The target is an HPr domain-containing protein.

Target sequence: MIERSFRMTDPQGMHARPASAVVKVAKGFSSDLTLIAEDSVSLKNMMKILSQGIQPGTAFTVQASGEDESAAIQAIADVLKNEGLAEEA

Starting nanobody, numbered sequentially along the chain: QLQLVESGGGLVQAGGSLRLSCTASGSTKYMGWFRQGPGKEREFVASIRWSSGRTYYADSVKGRFTISRDNAKNTLYLQMNSLKSEDTAVYYCAAVEDDSDSEDYDHWGKGTRVTVSS

This is the structural model for those sequences.
């Protein structure tokens, strides 16, 4: 199990378009991918992610656990950066 | 097994209003609305965290749509005001059960059709 921490930089917070991109990437991996914010929720579930209400400037953590965990967590970090959604804290 | 039953869809003129309802057969942690327009992917509309009542909206519906709940009836509502032709879609109720969430699974209703005429 590995984890990396991020800070929300998108002025709209975690919203539907970039959340959809993150979910799509997450579903490509067999590892459990967990978003740790108000709750700990699967990064493969769009409603749970959006319902965390992550605001600009707040921190959250991604955990990856499984056979492909290193590739998975890197792919999540990349999509967060490419969407302009978050930066690593 | 959690069951979700939507109602309230129909034909409405642009600028008009409609209220959707969704009744859940059991306890939920999150409930929300998604929609799929003609030729489009299913997209998030609004959600509510059941315990706190905190709400979240897609940017395209903020200020026009209001999500709410009735705890006594296990019923979710979506009040849609100032409707536009681009709001035309099948609206789906979705829910996460009030148990541990180790799965990538949501429960979905069969959908209710909303048509906004210009």
């Amino acid at each position: 199990m590995i984890e990396r921490s991020f800070r929300m930089t998108d002025p709209q917070g975690m919203h539907a378009r970039p959340a959809s991109a993150v979910v799509k990437v997450a579903k490509g991996f067999s590892s459990d991918l967990t978003l740790i914010a108000e709750d700990s929720v699967s990064l493969k579930n769009m409603m749970k992610i959006l319902s965390q209400g992550i605001q600009p400037g707040t921190a959250f953590t991604v955990q990856a656990s499984g056979e492909d965990e290193s590739a998975a967590i890197q792919a999540i970090a990349d999509v967060l950066k490419n969407e302009g959604l978050a930066e690593e804290a | 097994q959690l069951q979700l039953v939507e109602s309230g869809g129909g034909l409405v003129q642009a600028g008009g209003s409609l209220r959707l309802s969704c009744t859940a057969s059991g306890s939920t942690k999150y409930m929300g609305w998604f929609r799929q327009g003609p030729g489009k992917e299913r997209e998030f509309v609004a959600s509510i965290r059941w315990s706190s009542g905190r709400t979240y909206y897609a940017d395209s519906v903020k200020g026009r749509f209001t999500i709410s709940r009735d705890n006594a009836k296990n019923t979710l509502y979506l009040q849609m005001n100032s409707l536009k032709s681009e709001d035309t879609a099948v609206y789906y109720c979705a829910a996460v059960e009030d148990d541990s969430d180790s799965e990538d699974y949501d429960h979905w209703g069969k959908g209710t059709r909303v048509t906004v005429s210009s």

All structures and changes in binding described here are computed predictions, not measurements.

## Step 1: Tyr56Thr

The binder mutation Tyr56Thr is predicted to be neutral and is not kept. Tyrosine lies against target Leu50 and Ser51 and hydrogen-bonds to the Ser51 backbone, whereas the shorter threonine reaches only Leu50. Binder Arg54 takes over the bond and meets target Gly53, which may compensate.

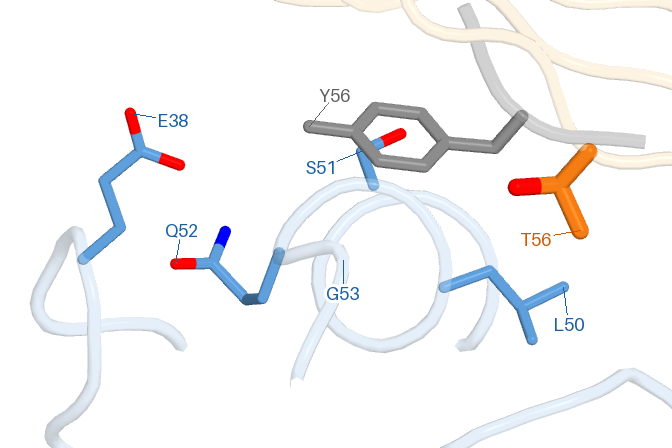
Tyr56Thr, with the old side chain in gray, the new in orange, and target Glu38 and Leu50 to Gly53 in blue. Here and below, any dashes link polar atoms that lie close in one sampled model; the description keeps to bonds found in a majority of the models.

## Step 2: Ser102Leu

Ser102Leu gives a predicted gain, and this variant becomes the current lead. Serine has no lasting partner, but leucine rests on Ser40 and Val41 of a target strand, plausibly burying nonpolar surface. Nearby, the backbone of binder Ser100 gains a hydrogen bond to target Lys48, although binder Asp101 approaches the like-charged target Asp39.

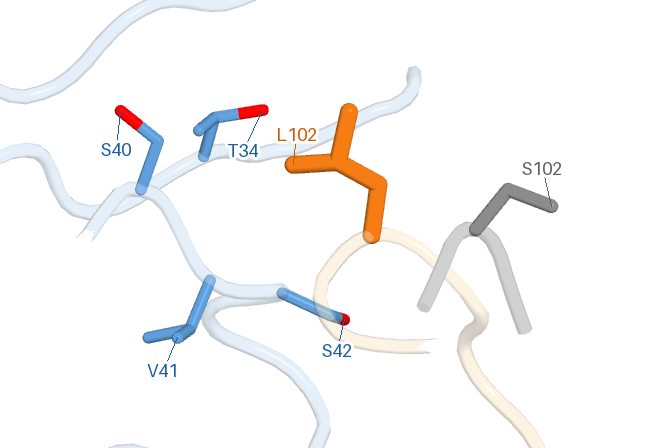
Ser102Leu beside target Thr34, Ser40, Val41 and Ser42.

## Step 3: Glu103Asp/Asp104Gly

Glu103Asp/Asp104Gly ranks worse and is dropped. Residue 103 loses its backbone hydrogen bond to target Lys48 and sits near another acid, target Asp32. Glycine gives up both the bond from Asp104 to target Ser42 and its contact with target Lys44. A more flexible loop could account for this, but the two mutations are not separated here.

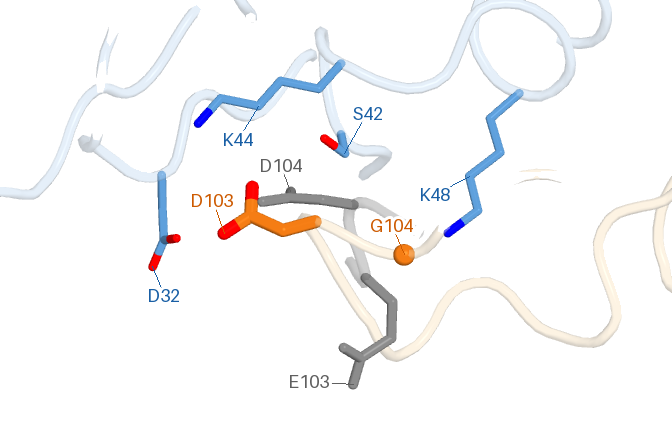
Glu103Asp/Asp104Gly with target Asp32, Ser42, Lys44 and Lys48.

## Step 4: Ser100Lys/Asp106Asn

A large predicted gain follows Ser100Lys/Asp106Asn, and both mutations join the current lead. Their own contacts do not explain it: the backbone at 100 still bonds to target Lys48, and residue 106 to target Asn45. Elsewhere, binder Ser47 gains a hydrogen bond to target Ser51 and binder Arg54 a salt bridge to target Glu38, while binder Phe44 leaves target Ala16. A neutral amide may suit position 106 better than an acid, but neither mutation can be credited alone.

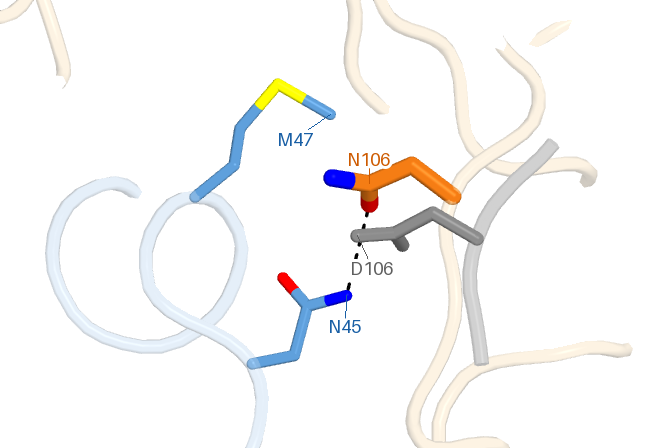
Asp106Asn beside target Asn45 and Met47.

## Step 5: Lys100Ser/Leu102Ser

The double reversion Lys100Ser/Leu102Ser is predicted to be deleterious, so the current lead stands. Position 100 keeps its backbone bond to target Lys48. Ser102, however, only grazes the target where leucine lay against Ser40 and Val41, and binder Ser47 loses its bond to target Ser51. The result agrees with the value of leucine seen in step 2.

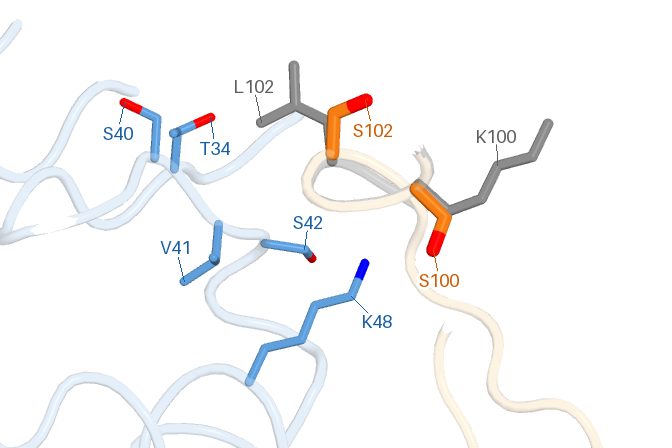
Lys100Ser/Leu102Ser with target Ser40, Val41, Ser42 and Lys48.

## Step 6: Asp104Ala

Asp104Ala ranks level with the current lead and is not adopted. Alanine cannot hydrogen-bond to target Ser42, but it preserves the contact with target Lys44 and the backbone bond to target Asn45. The carboxylate therefore appears dispensable while the loop stays in place.

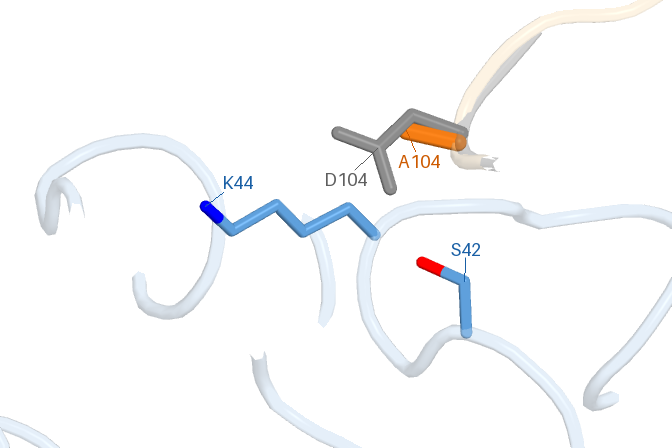
Asp104Ala next to target Ser42 and Lys44.

## Step 7: Tyr30Ser/Leu102Tyr

Tyr30Ser/Leu102Tyr brings a large predicted loss and is discarded. In the current lead, Tyr30 lies against target Lys48 and Ser51 and hydrogen-bonds to target Asp39 and Gln52, while Leu102 covers the strand. The variant cannot be placed reliably on the target, so its contacts are unknown. Removing the ring at 30, adding one at 102, or both could be responsible.

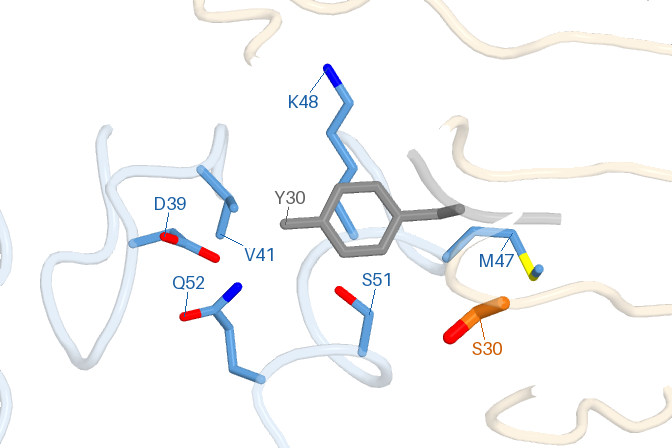
Tyr30Ser among target Asp39, Met47, Lys48, Ser51 and Gln52.

## Step 8: Tyr105Phe/Asn106Asp

With Tyr105Phe/Asn106Asp the design ranks worse, and neither mutation is kept. Position 105 loses only a glancing contact with target Asn45, to which Asp106 still bonds. Binder Asp104, however, lets go of target Lys44 and Asn45, and binder Ser47 loses its bond to target Ser51. The restored charge may unsettle the loop, although the missing tyrosine hydroxyl could also contribute.

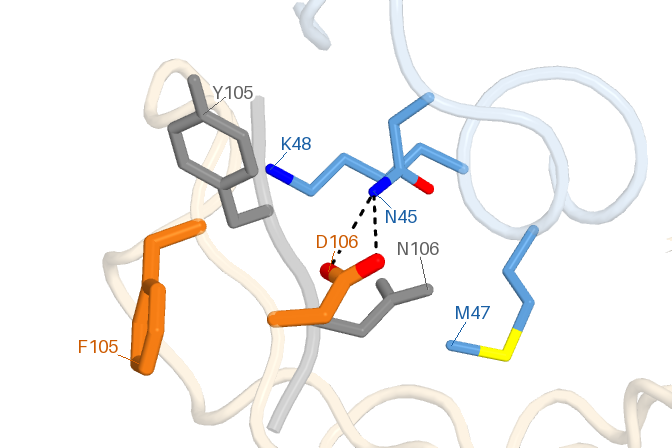
Tyr105Phe/Asn106Asp with target Asn45, Met47 and Lys48.

## Step 9: Glu103Asp

Alone, Glu103Asp is predicted to be neutral, and the current lead retains glutamate. Both residues bond to target Lys48 through the backbone, which a shorter side chain leaves available. This points to Gly104, or the combination, as the likelier problem in step 3.

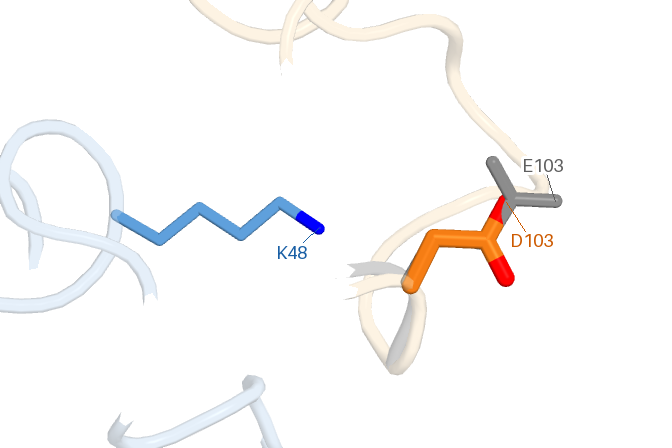
Glu103Asp beside target Lys48.

## Step 10: Lys100Gly/Leu102Glu

Lys100Gly/Leu102Glu produces a predicted loss and is set aside. Gly100 loses the backbone bond to target Lys48, Glu102 merely brushes target Ser42 and Lys48, and binder Asp101 leaves target Val41. A carboxylate is probably a poor substitute for leucine against the strand, and glycine may loosen the loop further.

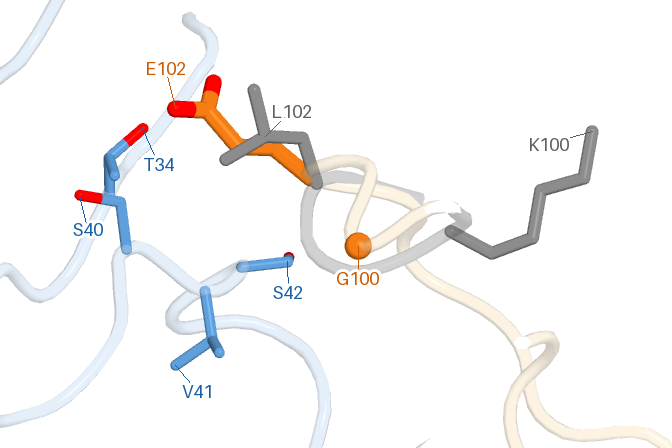
Lys100Gly/Leu102Glu with target Thr34, Ser40, Val41 and Ser42.

## Step 11: Tyr30Trp

Tyr30Trp is predicted to be strongly deleterious and is rejected. No dependable model of the complex emerges to show what replaces the tyrosine's contacts with target Asp39, Lys48, Ser51 and Gln52. This single mutation suggests that aromatic character is insufficient here, perhaps because the larger indole does not fit against the target helix.

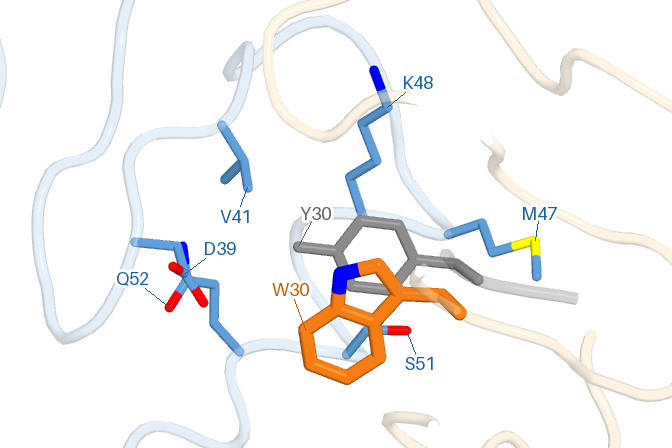
Tyr30Trp among target Asp39, Met47, Lys48, Ser51 and Gln52.

## Step 12: Arg49His/Asp104Arg

Arg49His/Asp104Arg ranks far worse, leaving the current lead unchanged. Before mutation, Arg49 forms salt bridges with target Glu38 and Asp39, and Asp104 touches target Ser42, Lys44 and Asn45. The variant's placement is too uncertain for contacts to be assigned. A long cation beside target Lys44 could be unfavorable, but its effect cannot be separated from that of the histidine.

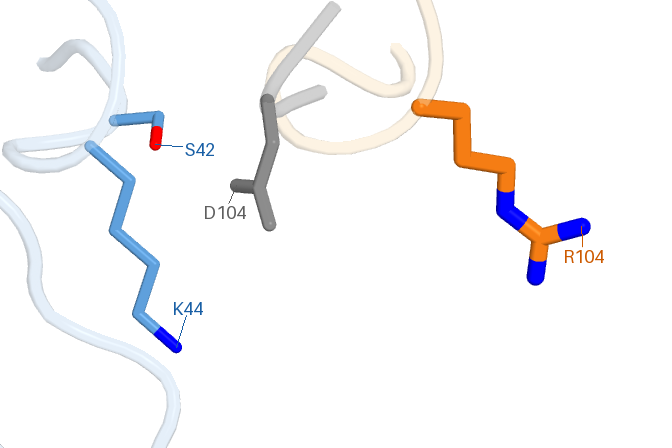
Asp104Arg near target Ser42 and Lys44, with the variant superimposed on the earlier design's pose.

## Step 13: Ser47Ile/Ala94Ile

The predicted loss from Ser47Ile/Ala94Ile is large, and the pair is dropped. Both isoleucines touch target Met47, as their smaller predecessors do, but Ile47 cannot hydrogen-bond to target Ser51. Binder Arg49 and Tyr56 also lose their bonds to the Ser51 backbone, and binder Asp104 its bond to target Asn45. Extra bulk around Met47 may push the surfaces out of register.

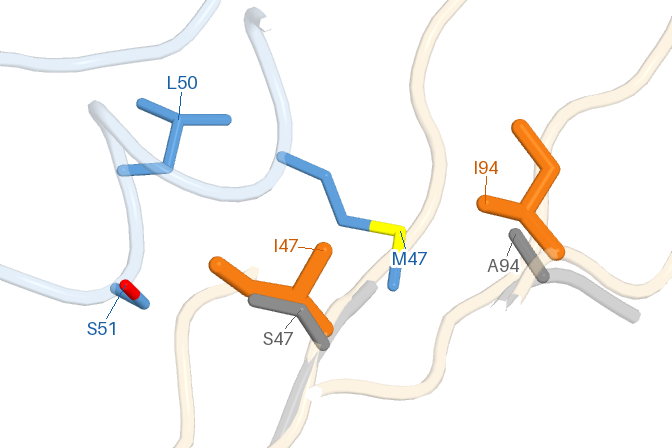
Ser47Ile/Ala94Ile with target Met47, Leu50 and Ser51.

## Step 14: Lys100Glu

The charge reversal Lys100Glu leaves predicted binding about the same and is not carried forward. The backbone bond to target Lys48 survives, as it does with serine. The positive charge of Lys100 is thus unlikely to explain the gain in step 4.

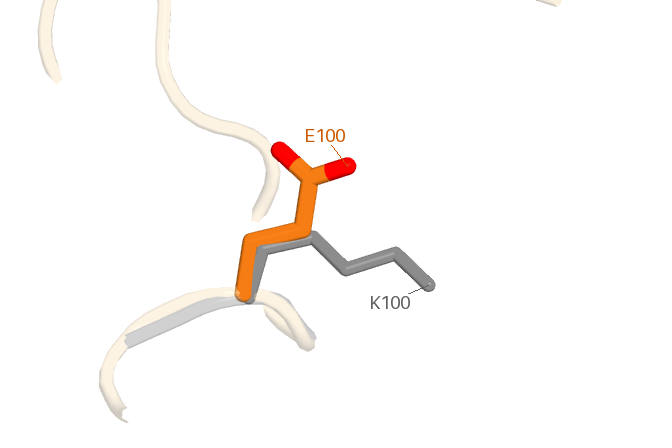
Lys100Glu, with no target residue close enough to be drawn.

## Step 15: Tyr30Val

Tyr30Val ranks far worse and is discarded. Valine touches only target Met47, giving up the tyrosine's packing against target Lys48 and Ser51 along with its hydrogen bonds. The salt bridge from binder Arg54 to target Glu38 also disappears. A short, branched side chain seems unable to span the surface that the ring covers.

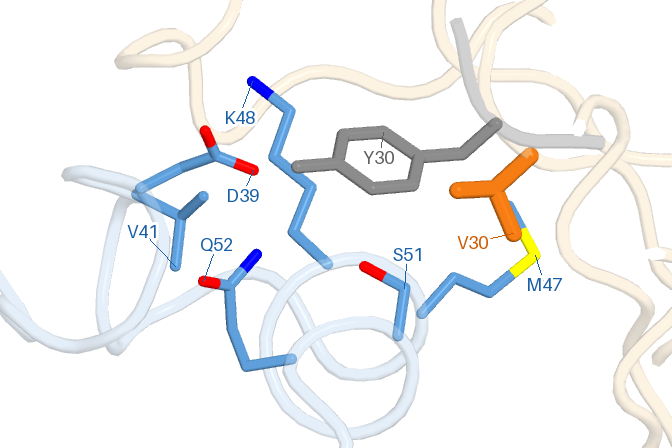
Tyr30Val among target Asp39, Met47, Lys48, Ser51 and Gln52.

## Step 16: Ser47Phe/Arg54Leu

Ser47Phe/Arg54Leu is predicted to be highly deleterious and is not retained. Phe47 touches target Met47, Leu50 and Ser51 but lacks the serine's hydrogen bond, while Leu54 forfeits the salt bridge to target Glu38 and finds no new partner. Binder Lys29 and Tyr30 also lose their links to target Asp39. Crowding at 47 and loss of the charge at 54 are both plausible causes.

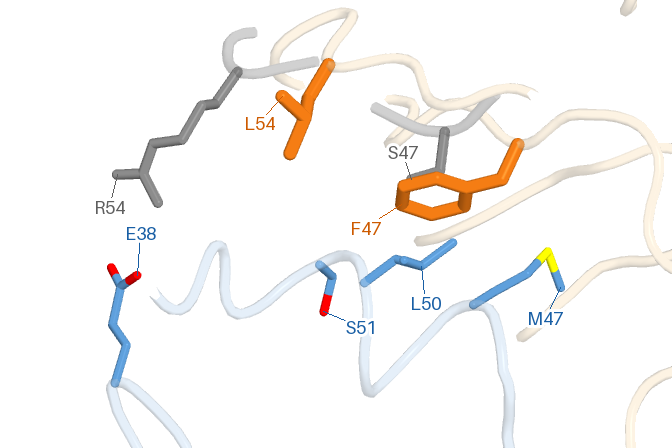
Ser47Phe/Arg54Leu with target Glu38, Met47, Leu50 and Ser51.

## Step 17: Lys100Gly/Asn106Tyr

Lys100Gly/Asn106Tyr incurs a large predicted loss, so the current lead stays. The contacts do not readily explain this. Gly100 keeps the bond to target Lys48, and Tyr106 keeps that to target Asn45 while adding contacts with target Met46 and Met47. Binder Asp104 does lose its backbone bond to Asn45, possibly a sign that the ring or the glycine distorts the loop.

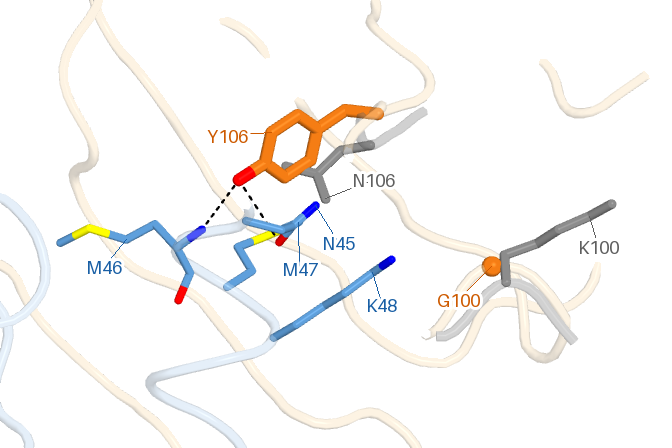
Lys100Gly/Asn106Tyr with target Asn45, Met46, Met47 and Lys48.

## Step 18: Arg49Phe/Tyr56Asn

Arg49Phe/Tyr56Asn is predicted to be beneficial and enters the current lead. Phe49 rests on target Ser51, abandoning the arginine's salt bridges to target Glu38 and Asp39, and Asn56 touches only target Leu50. Both positions lose their bonds to the Ser51 backbone, which binder Arg54 now engages. Binder Phe44 regains target Ala16, while binder Lys29 loses its salt bridge and Tyr30 its hydrogen bonds. Packing near the helix may outweigh polar links that compete with water, though neither mutation is tested alone.

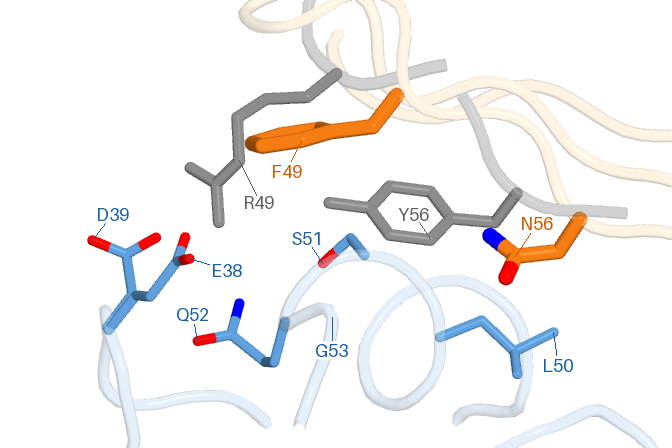
Arg49Phe/Tyr56Asn with target Glu38, Asp39, Leu50, Ser51 and Gly53.

## The final design and what the target favors

The best design carries Arg49Phe/Tyr56Asn/Ser100Lys/Ser102Leu/Asp106Asn and shows a large predicted gain over the start.

Final sequence: QLQLVESGGGLVQAGGSLRLSCTASGSTKYMGWFRQGPGKEREFVASIFWSSGRTNYADSVKGRFTISRDNAKNTLYLQMNSLKSEDTAVYYCAAVEDDKDLEDYNHWGKGTRVTVSS

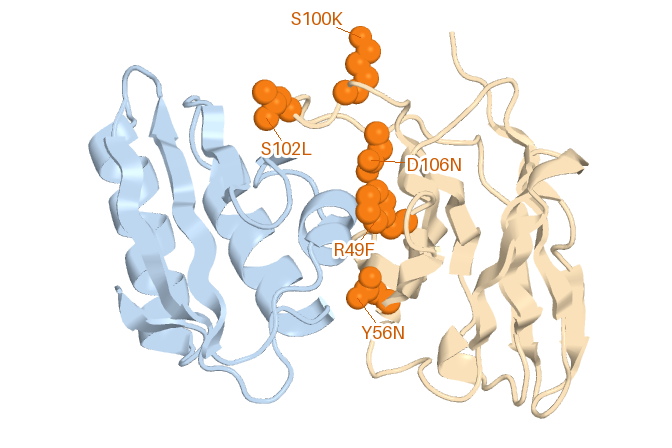
The final complex, with the target in pale blue, the binder in pale orange and the mutated side chains as orange spheres.

The predictions favor a binder that fits closely around the target helix from Met46 to Gln52. On the binder, this means tyrosine at 30, apparently more for its shape than for its hydrogen bonds, with Phe34 and the small Ser47 and Ala94 against target Met47, and Phe44 against target Ala16, Met46 and Leu50. Binder Phe49 and Asn56 are favored as a pair, alongside an Arg54 that links target Glu38 and Ser51.

Along the binder loop from 100 to 106, the preference is for nonpolar leucine at 102, against target Ser40 and Val41, and probably for a compact neutral amide at 106, facing target Asn45. Positions 100, 103 and 104 seem to act largely through the backbone and tolerate some substitution.

The predictions argue against replacing binder Tyr30 with tryptophan or valine. With less certainty, because these mutations come in pairs, they also disfavor bulk at 47, 94 or 106, glycine at 100 or 104, glutamate at 102, arginine at 104 and removal of Arg54.